# Side-chain replacements in a minibinder for a DUF306 domain-containing protein

The target is a DUF306 domain-containing protein.

Target sequence: MKPSLALFASAALILGGCASQETTLETEQAYQVDWVGAQPTMDYSHISLTFDGQGRAFGNGGCNHWFASYTLQDDLLQFGAIGSTRRLCAAEIMEQERRFLALLQSVQHWDISPSDELRLWPAEGKPLRLVPEHD

Starting binder: GRLFYLPNPKYDKKTNEGEPQVFETDDEDISEEVLREAAMAVMDAAEKNGGYLTQEQAKEVYEKAKKEAEAAQ

Predicted structure:
Amino acid sequence: MKPSLALFASAALILGGCASQETTLETEQAYQVDWVGAQPTMDYSHISLTFDGQGRAFGNGGCNHWFASYTLQDDLLQFGAIGSTRRLCAAEIMEQERRFLALLQSVQHWDISPSDELRLWPAEGKPLRLVPEHD
Amino acid sequence: GRLFYLPNPKYDKKTNEGEPQVFETDDEDISEEVLREAAMAVMDAAEKNGGYLTQEQAKEVYEKAKKEAEAAQ
Repeated sequence: MKPSLALFASAALILGGCASQETTLETEQAYQVDWVGAQPTMDYSHISLTFDGQGRAFGNGGCNHWFASYTLQDDLLQFGAIGSTRRLCAAEIMEQERRFLALLQSVQHWDISPSDELRLWPAEGKPLRLVPEHD
Repeated sequence: GRLFYLPNPKYDKKTNEGEPQVFETDDEDISEEVLREAAMAVMDAAEKNGGYLTQEQAKEVYEKAKKEAEAAQ
């Protein structure tokens, strides 16, 4: 039975790294969105995202509150249909919000960058890039 | 008031058939937490009902969830 323990030890070493990666999607943590694909968010806007740990996500898109269900399995992440309020703000804020919500709806997986940013990736193109809010 | 976009699985963007469902409320003095809980309850109910609620159904779900969320504060 000791040879079988060696196989478990090897798997444990691999799982140690993988478990840290895959169990670290923070819930009940507000994130700010710093990049929507290729474009940084405007300095005077605030886009946020929180996962509630019960399959619901929510935040602000710069103007409106938004809400969606999500499913999460390993690095696979998908949002359901997005609901939002319908306030009117300045045109450039509304355009950024629209791009954010569209990209959010197309997310298929997540990872953590070498600089500890949360990245939410569509099938093609550049991701949402997020950092934890600490205030 | 505030308007919510509700998913409508009968709406087809390719053919533009059906209409996106919109729920309206006049609540301006509720907290973000209560609004979130009530709006998500409506979205949940719509999903369980095949992606569609009447305005009356949406209002009933919203008001019930709002009262429950306010009581929990």

All structures and outcomes here are computed predictions, and no binding has been measured.

## Variant 1: E32S, M43H

The binder takes E to S at position 32 and M to H at position 43, and predicted binding falls below that of the parent, the starting design. In the parent's first helix, E32 hydrogen-bonds to target H65 and M43 lies against target G83. The variant cannot be placed reliably, so its contacts are unknown.

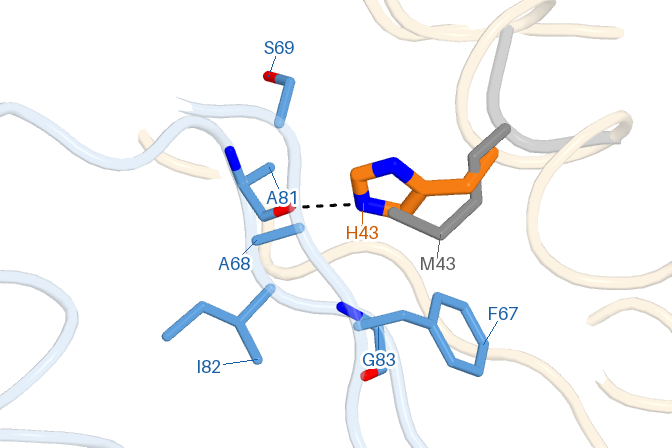
Binder position 43, old M in gray and new H in orange, with target F67–S69 and A81–G83 in blue. These views use one predicted model apiece and draw its polar contacts as dashes; some don't hold up in repeat predictions, and the text doesn't count them.

## Variant 2: E32S, L35F, M43R

Against the parent, E to S at position 32, L to F at 35 and M to R at 43 likely lose heavily on binding. Binder L35 only grazes target H65 and T85. No dependable pose emerges, though a charged arginine may suit the spot by target G83 less than methionine does.

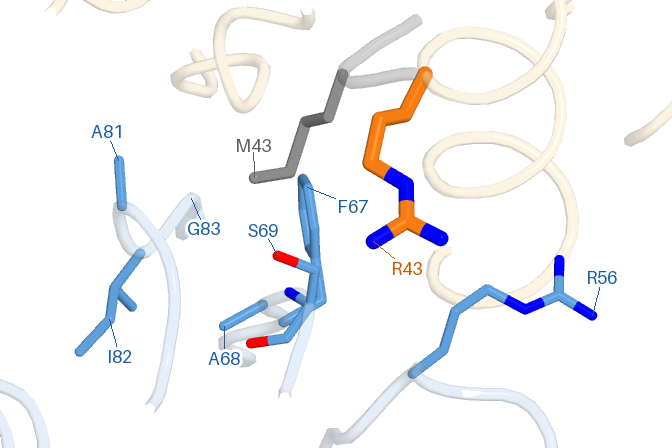
M to R at position 43, with target R56, F67 and G83.

## Variant 3: F4W, E32L, L35F, R36G

With F to W at position 4, E to L at 32, L to F at 35 and R to G at 36, the binder is predicted to underperform the parent. Its placement is uncertain. Glycine removes the side chain that rests on target F58 and F67, and may also destabilize the helix.

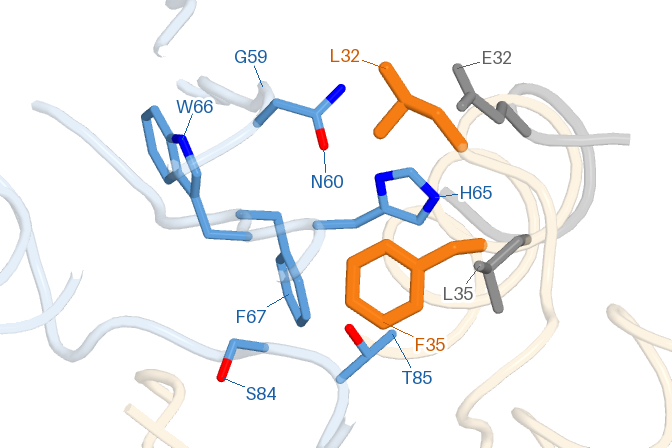
L to F at position 35 and E to L at 32, with target H65, F67 and T85.

## Variant 4: Y5D, R36E, M43Q, D44G

Carrying Y to D at position 5, R to E at 36, M to Q at 43 and D to G at 44, the binder is greatly impaired in modelled binding. In the parent, Y5 pairs its backbone with target S84, and D44 forms a salt bridge with target R56. Glycine cannot keep that bridge, but without a trustworthy pose the cause stays open.

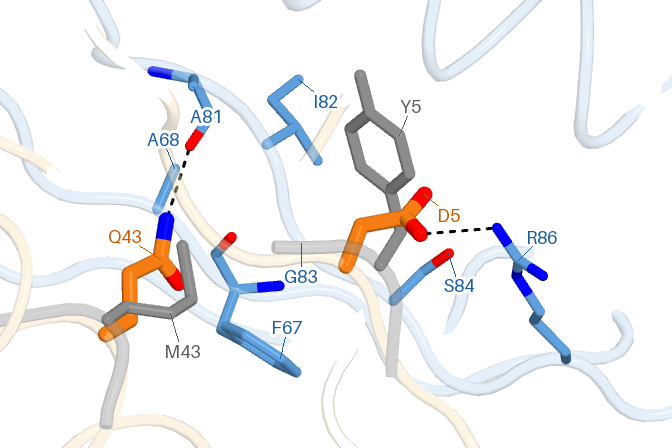
M to Q at position 43 and Y to D at 5, with target F67, G83 and S84.

## Variant 5: L3F, Y5F, A39F

I expect L to F at position 3, Y to F at 5 and A to F at 39 to weaken binding. The small binder A39 sits against target F67, where a ring may not fit. The new contacts are too uncertain to check this.

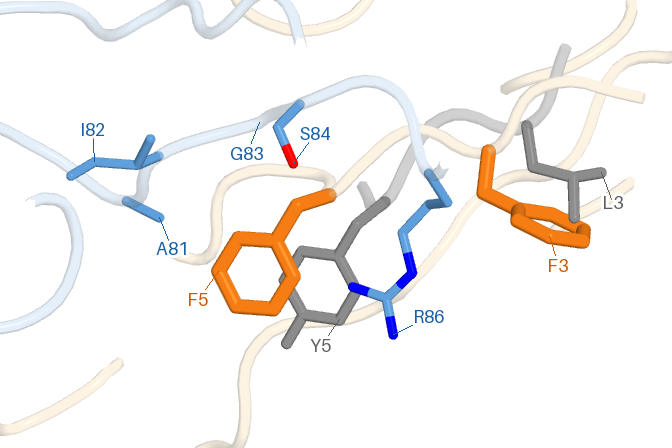
L to F at position 3 and Y to F at 5, with target S84 and R86.

## Variant 6: Y5L, R36H

The binder is altered by Y to L at position 5 and R to H at 36, and its predicted grip loosens. The pose is unresolved, but histidine may lack arginine's reach across target F58 and F67.

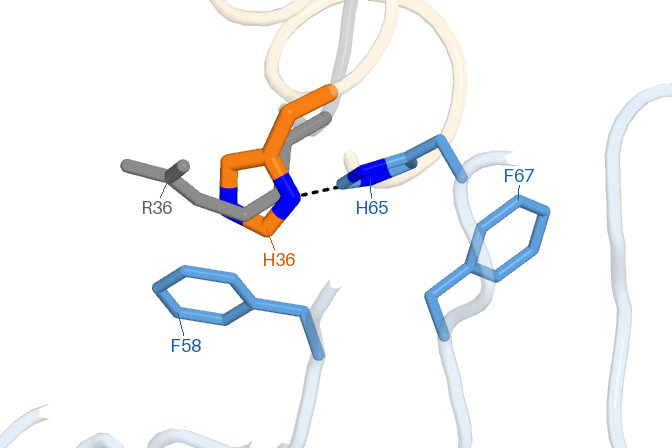
R to H at position 36, with target F58, H65 and F67.

## Variant 7: M40V, D44L

The replacements are M to V at position 40 and D to L at 44, and computed binding suffers. Binder M40 spans target R56, F67 and A68. No reliable pose remains; valine is shorter, and leucine cannot pair with the charge of target R56.

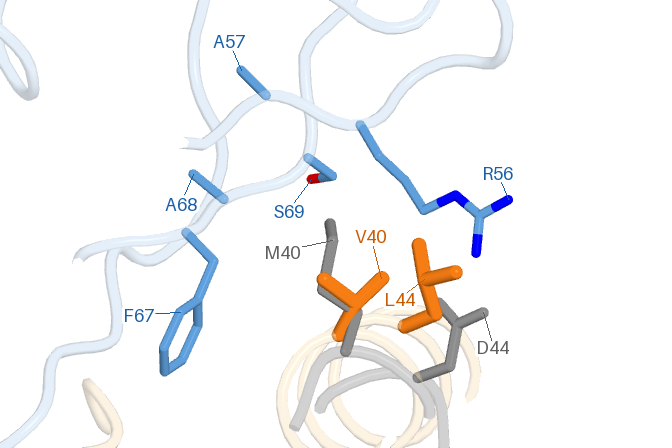
M to V at position 40 and D to L at 44, with target R56, F67 and A68.

## Variant 8: L3I, E32D, L35Y, R36V

Against the parent, L to I at position 3, E to D at 32, L to Y at 35 and R to V at 36 likely lose by a wide margin. The parent's L3 meets target R86 through both packing and a backbone hydrogen bond. The variant has no credible placement to explain the loss.

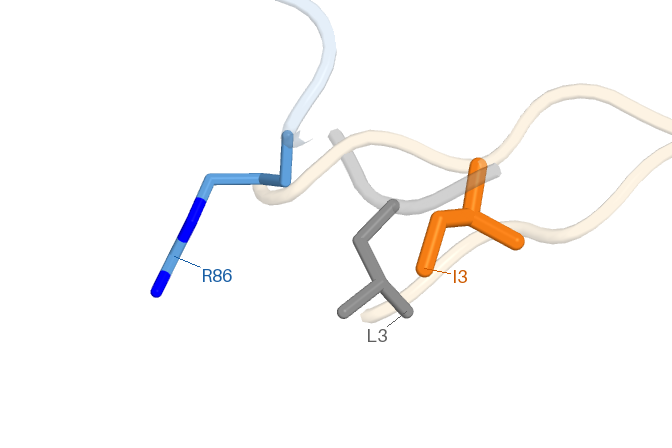
L to I at position 3, with target R86.

## Variant 9: L6F, E33K, M40F

With L to F at position 6, E to K at 33 and M to F at 40, the binder is predicted to far outperform the parent. F40 keeps methionine's contacts with target R56, F67 and A68 and adds target F58, suggesting that a ring suits this aromatic patch. Binder L35 now leans on target H65, while binder E32 loses its hydrogen bond there.

Positions 6 and 33 make no lasting target contact, but their share of the gain cannot be separated out. This variant becomes the parent.

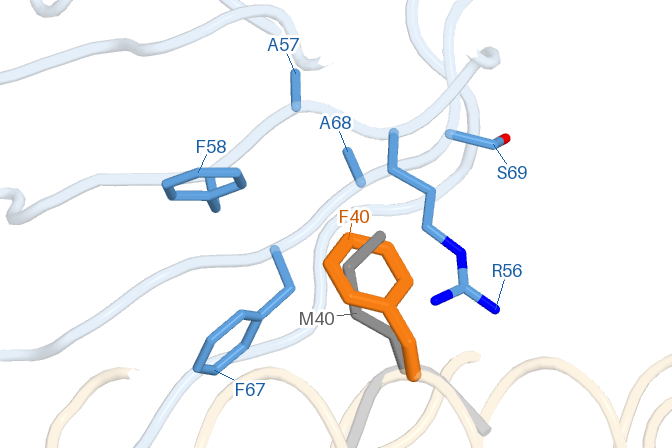
M to F at position 40, with target R56, F58, F67 and A68.

## Variant 10: R2Q, A39Q

Carrying R to Q at position 2 and A to Q at 39, the binder is severely impaired in predicted binding. Q39 still meets target F67, but binder F4, E32 and L35 lose target T85, H65 and F67, respectively. The longer side chain may wedge the surfaces apart.

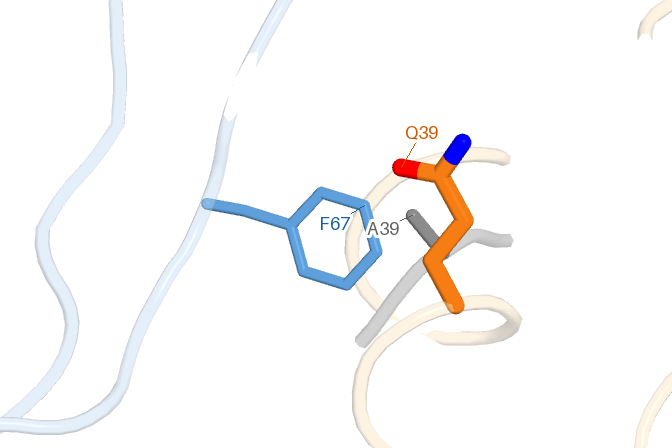
A to Q at position 39, with target F67.

## Variant 11: F4Q, E32L, L35T, M43I

I expect F to Q at position 4, E to L at 32, L to T at 35 and M to I at 43 to weaken binding sharply. The pose shifts: position 4 leaves target T85, positions 32 and 35 leave target H65, and binder F40 loses target F58. Binder R2 also approaches target R86, where like charges may repel.

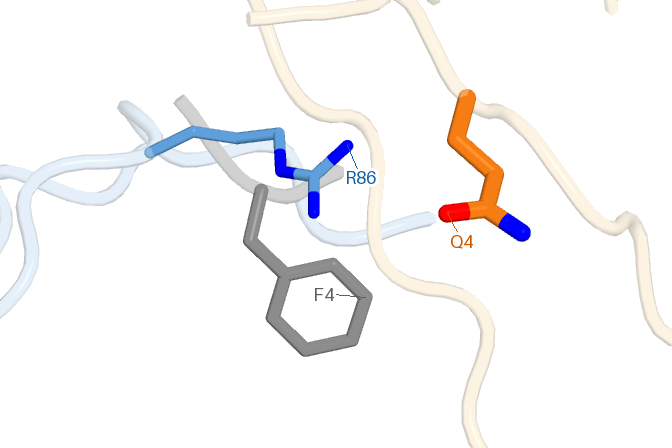
F to Q at position 4, with target R86 and the old binder laid onto the new pose.

## Variant 12: A46I, K67A

The binder is altered by A to I at position 46 and K to A at 67, and its modelled grip tightens. Neither helical position touches the target steadily, before or after. Binder P7 gains target I82, but the contacts do not otherwise explain the result. Both replacements carry forward.

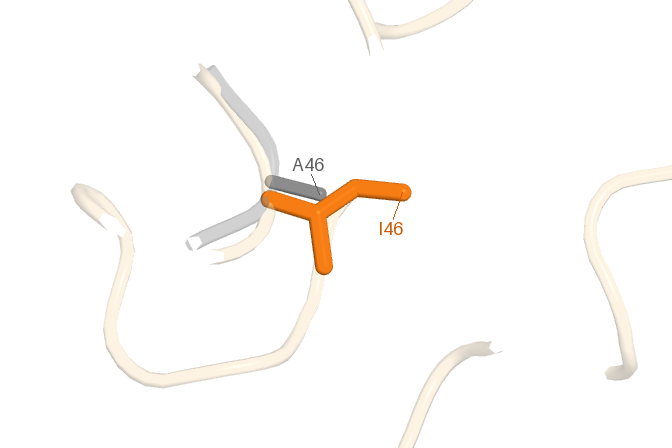
A to I at position 46, with no target residue close enough to draw.

## Variant 13: R2E, Q21I, S31D, Q55D

The binder takes R to E at position 2, Q to I at 21, S to D at 31 and Q to D at 55, and predicted binding improves. On the first strand, R2 rests on target T85, whereas E2 forms a salt bridge with target R87. Binder L3 and M43 gain packing with target R86 and A68, respectively.

Removing a positive charge beside the target's arginines plausibly helps, though the three replacements away from the interface may contribute. This variant becomes the parent.

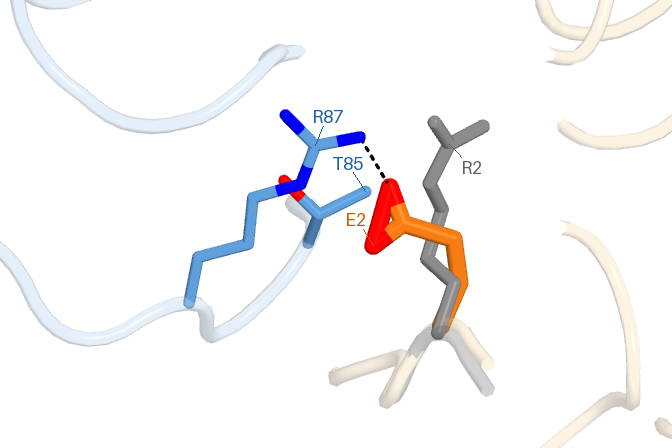
R to E at position 2, with target T85 and R87.

## Variant 14: E2F, L3V, F6L, P7K

Against the parent, E to F at position 2, L to V at 3, F to L at 6 and P to K at 7 likely lose on binding. V3 and L6 keep their predecessors' contacts. However, the bridge to target R87 goes, binder F4 leaves target T85, and K7 only brushes target A81 and I82, a nonpolar spot that may favor proline.

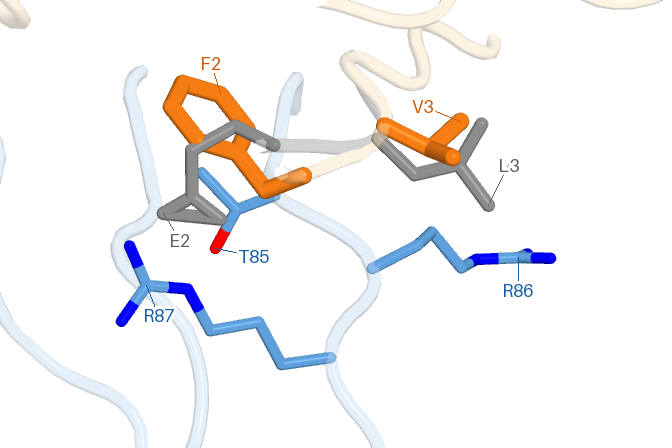
L to V at position 3 and E to F at 2, with target T85, R86 and R87.

## Variant 15: F6I, A39P, F40Q

With F to I at position 6, A to P at 39 and F to Q at 40, the binder is predicted to fall far short of the parent. Q40 retains target R56 but gives up target F58, F67 and A68. Proline may also distort the helix.

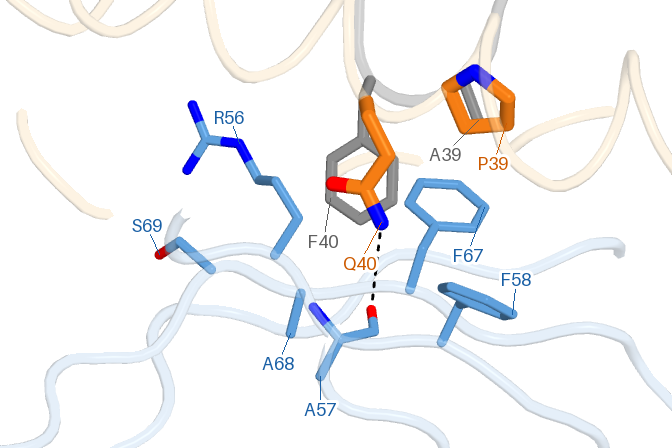
F to Q at position 40 and A to P at 39, with target R56, F58, F67 and A68.

## Variant 16: E2L, Y5F

Carrying E to L at position 2 and Y to F at 5, the binder is about unchanged in computed binding, and the parent stays. F5 preserves the backbone bond to target S84 and the packing against target R86. L2 trades the bridge to target R87 for contact with target T85, so neither that bridge nor the tyrosine hydroxyl looks essential.

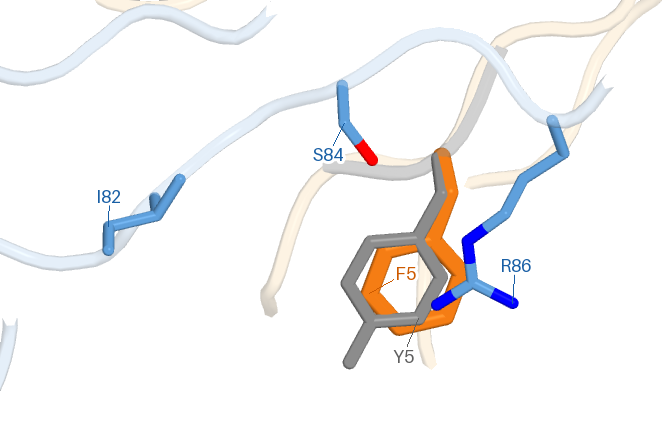
Y to F at position 5, with target I82, S84 and R86.

## Variant 17: F4D, E32Y, L35D, R36V

I expect F to D at position 4, E to Y at 32, L to D at 35 and R to V at 36 to weaken binding greatly. The binder adopts a different pose, with Y32 reaching target F58 and H65. D4 loses target T85, and D35 loses target H65 and F67, suggesting that short acids substitute poorly for nonpolar packing.

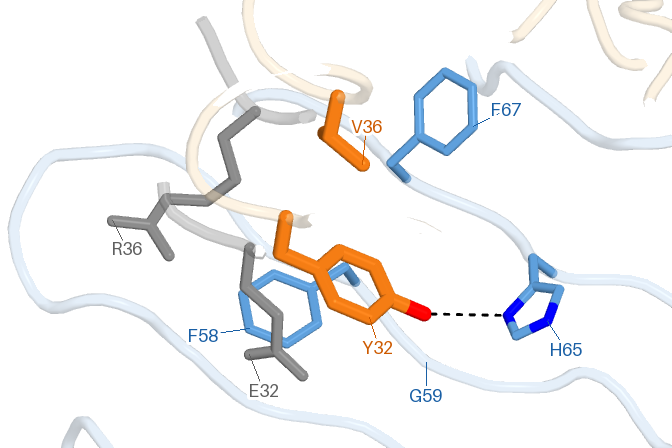
E to Y at position 32 and R to V at 36, with target F58, H65 and F67 and the old binder laid onto the new pose.

## Variant 18: P7W, R36W, M43V

The binder is altered by P to W at position 7, R to W at 36 and M to V at 43, and its predicted grip loosens drastically. V43 meets target S69 instead of F67 and A68, while binder E32 and L35 lose target H65 and F67, respectively. New hydrogen bonds from binder W7 and E47 apparently fail to compensate.

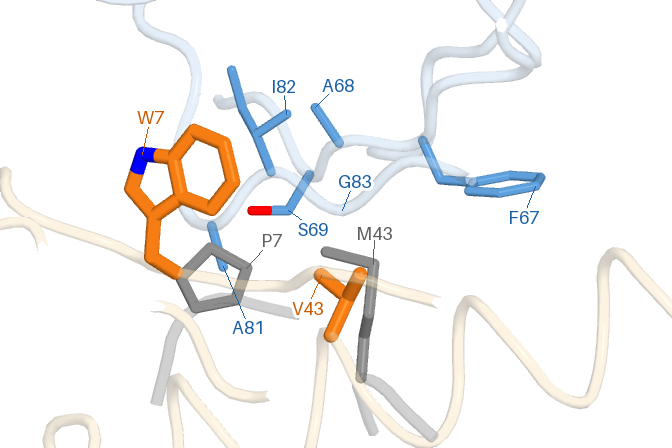
M to V at position 43 and P to W at 7, with target F67–S69 and A81–G83.

## Variant 19: P7L, E32Q, R36A

Against the parent, P to L at position 7, E to Q at 32 and R to A at 36 likely lose heavily on binding. L7 leaves target A81 and only skims I82, Q32 moves from target H65 to F58, and the bridge to target R87 disappears. A36 still touches target F58 and F67, presumably with less surface than arginine.

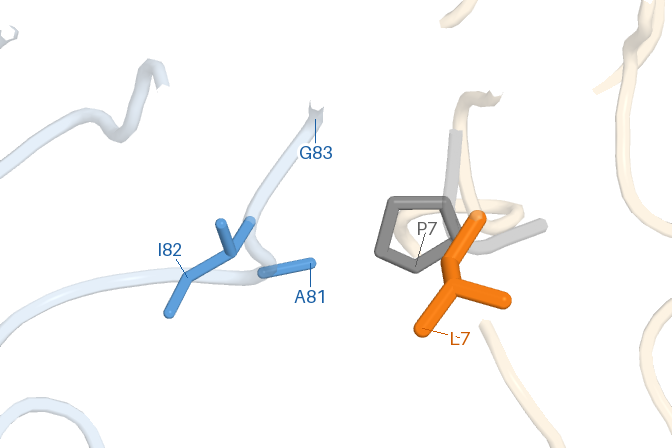
P to L at position 7, with target A81, I82 and G83.

## What this target wants

The best design is variant 13, which includes the replacements of variants 9 and 12 and is predicted to bind far better than the start, with a confidently modelled interface.

Final binder: GELFYFPNPKYDKKTNEGEPIVFETDDEDIDEKVLREAAFAVMDAIEKNGGYLTDEQAKEVYEKAKAEAEAAQ

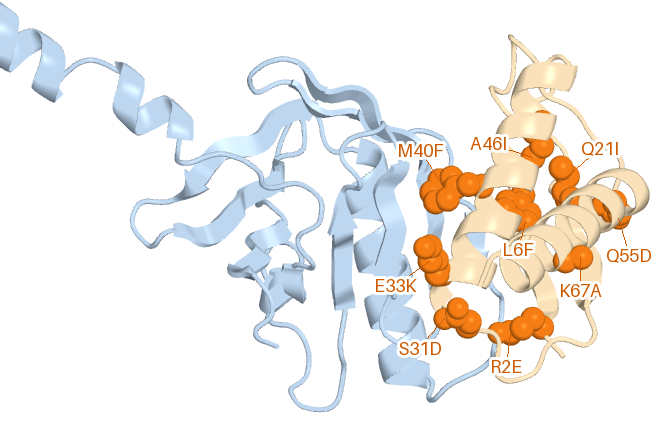
The final complex, target pale blue and binder pale orange, with side chains that differ from the start as orange spheres.

The predictions favor a binder helix that covers target F58, H65 and F67, with aromatic F40, small A39, long R36 and nonpolar L35 and M43. Flanking these, binder E32 meets target H65 and binder D44 pairs with target R56.

They also favor a binder strand whose positions 3 and 5 bond to the backbone of target R86 and S84, with F4 against target T85 and loop residue P7 against target A81 and I82. Position 2 accepts E or L, and position 5 accepts Y or F.

The predictions argue against bulk or proline at binder position 39, polar residues at 4, 35 or 40, and replacing P7 or R36. Every variant combines replacements, so each of these preferences is an inference.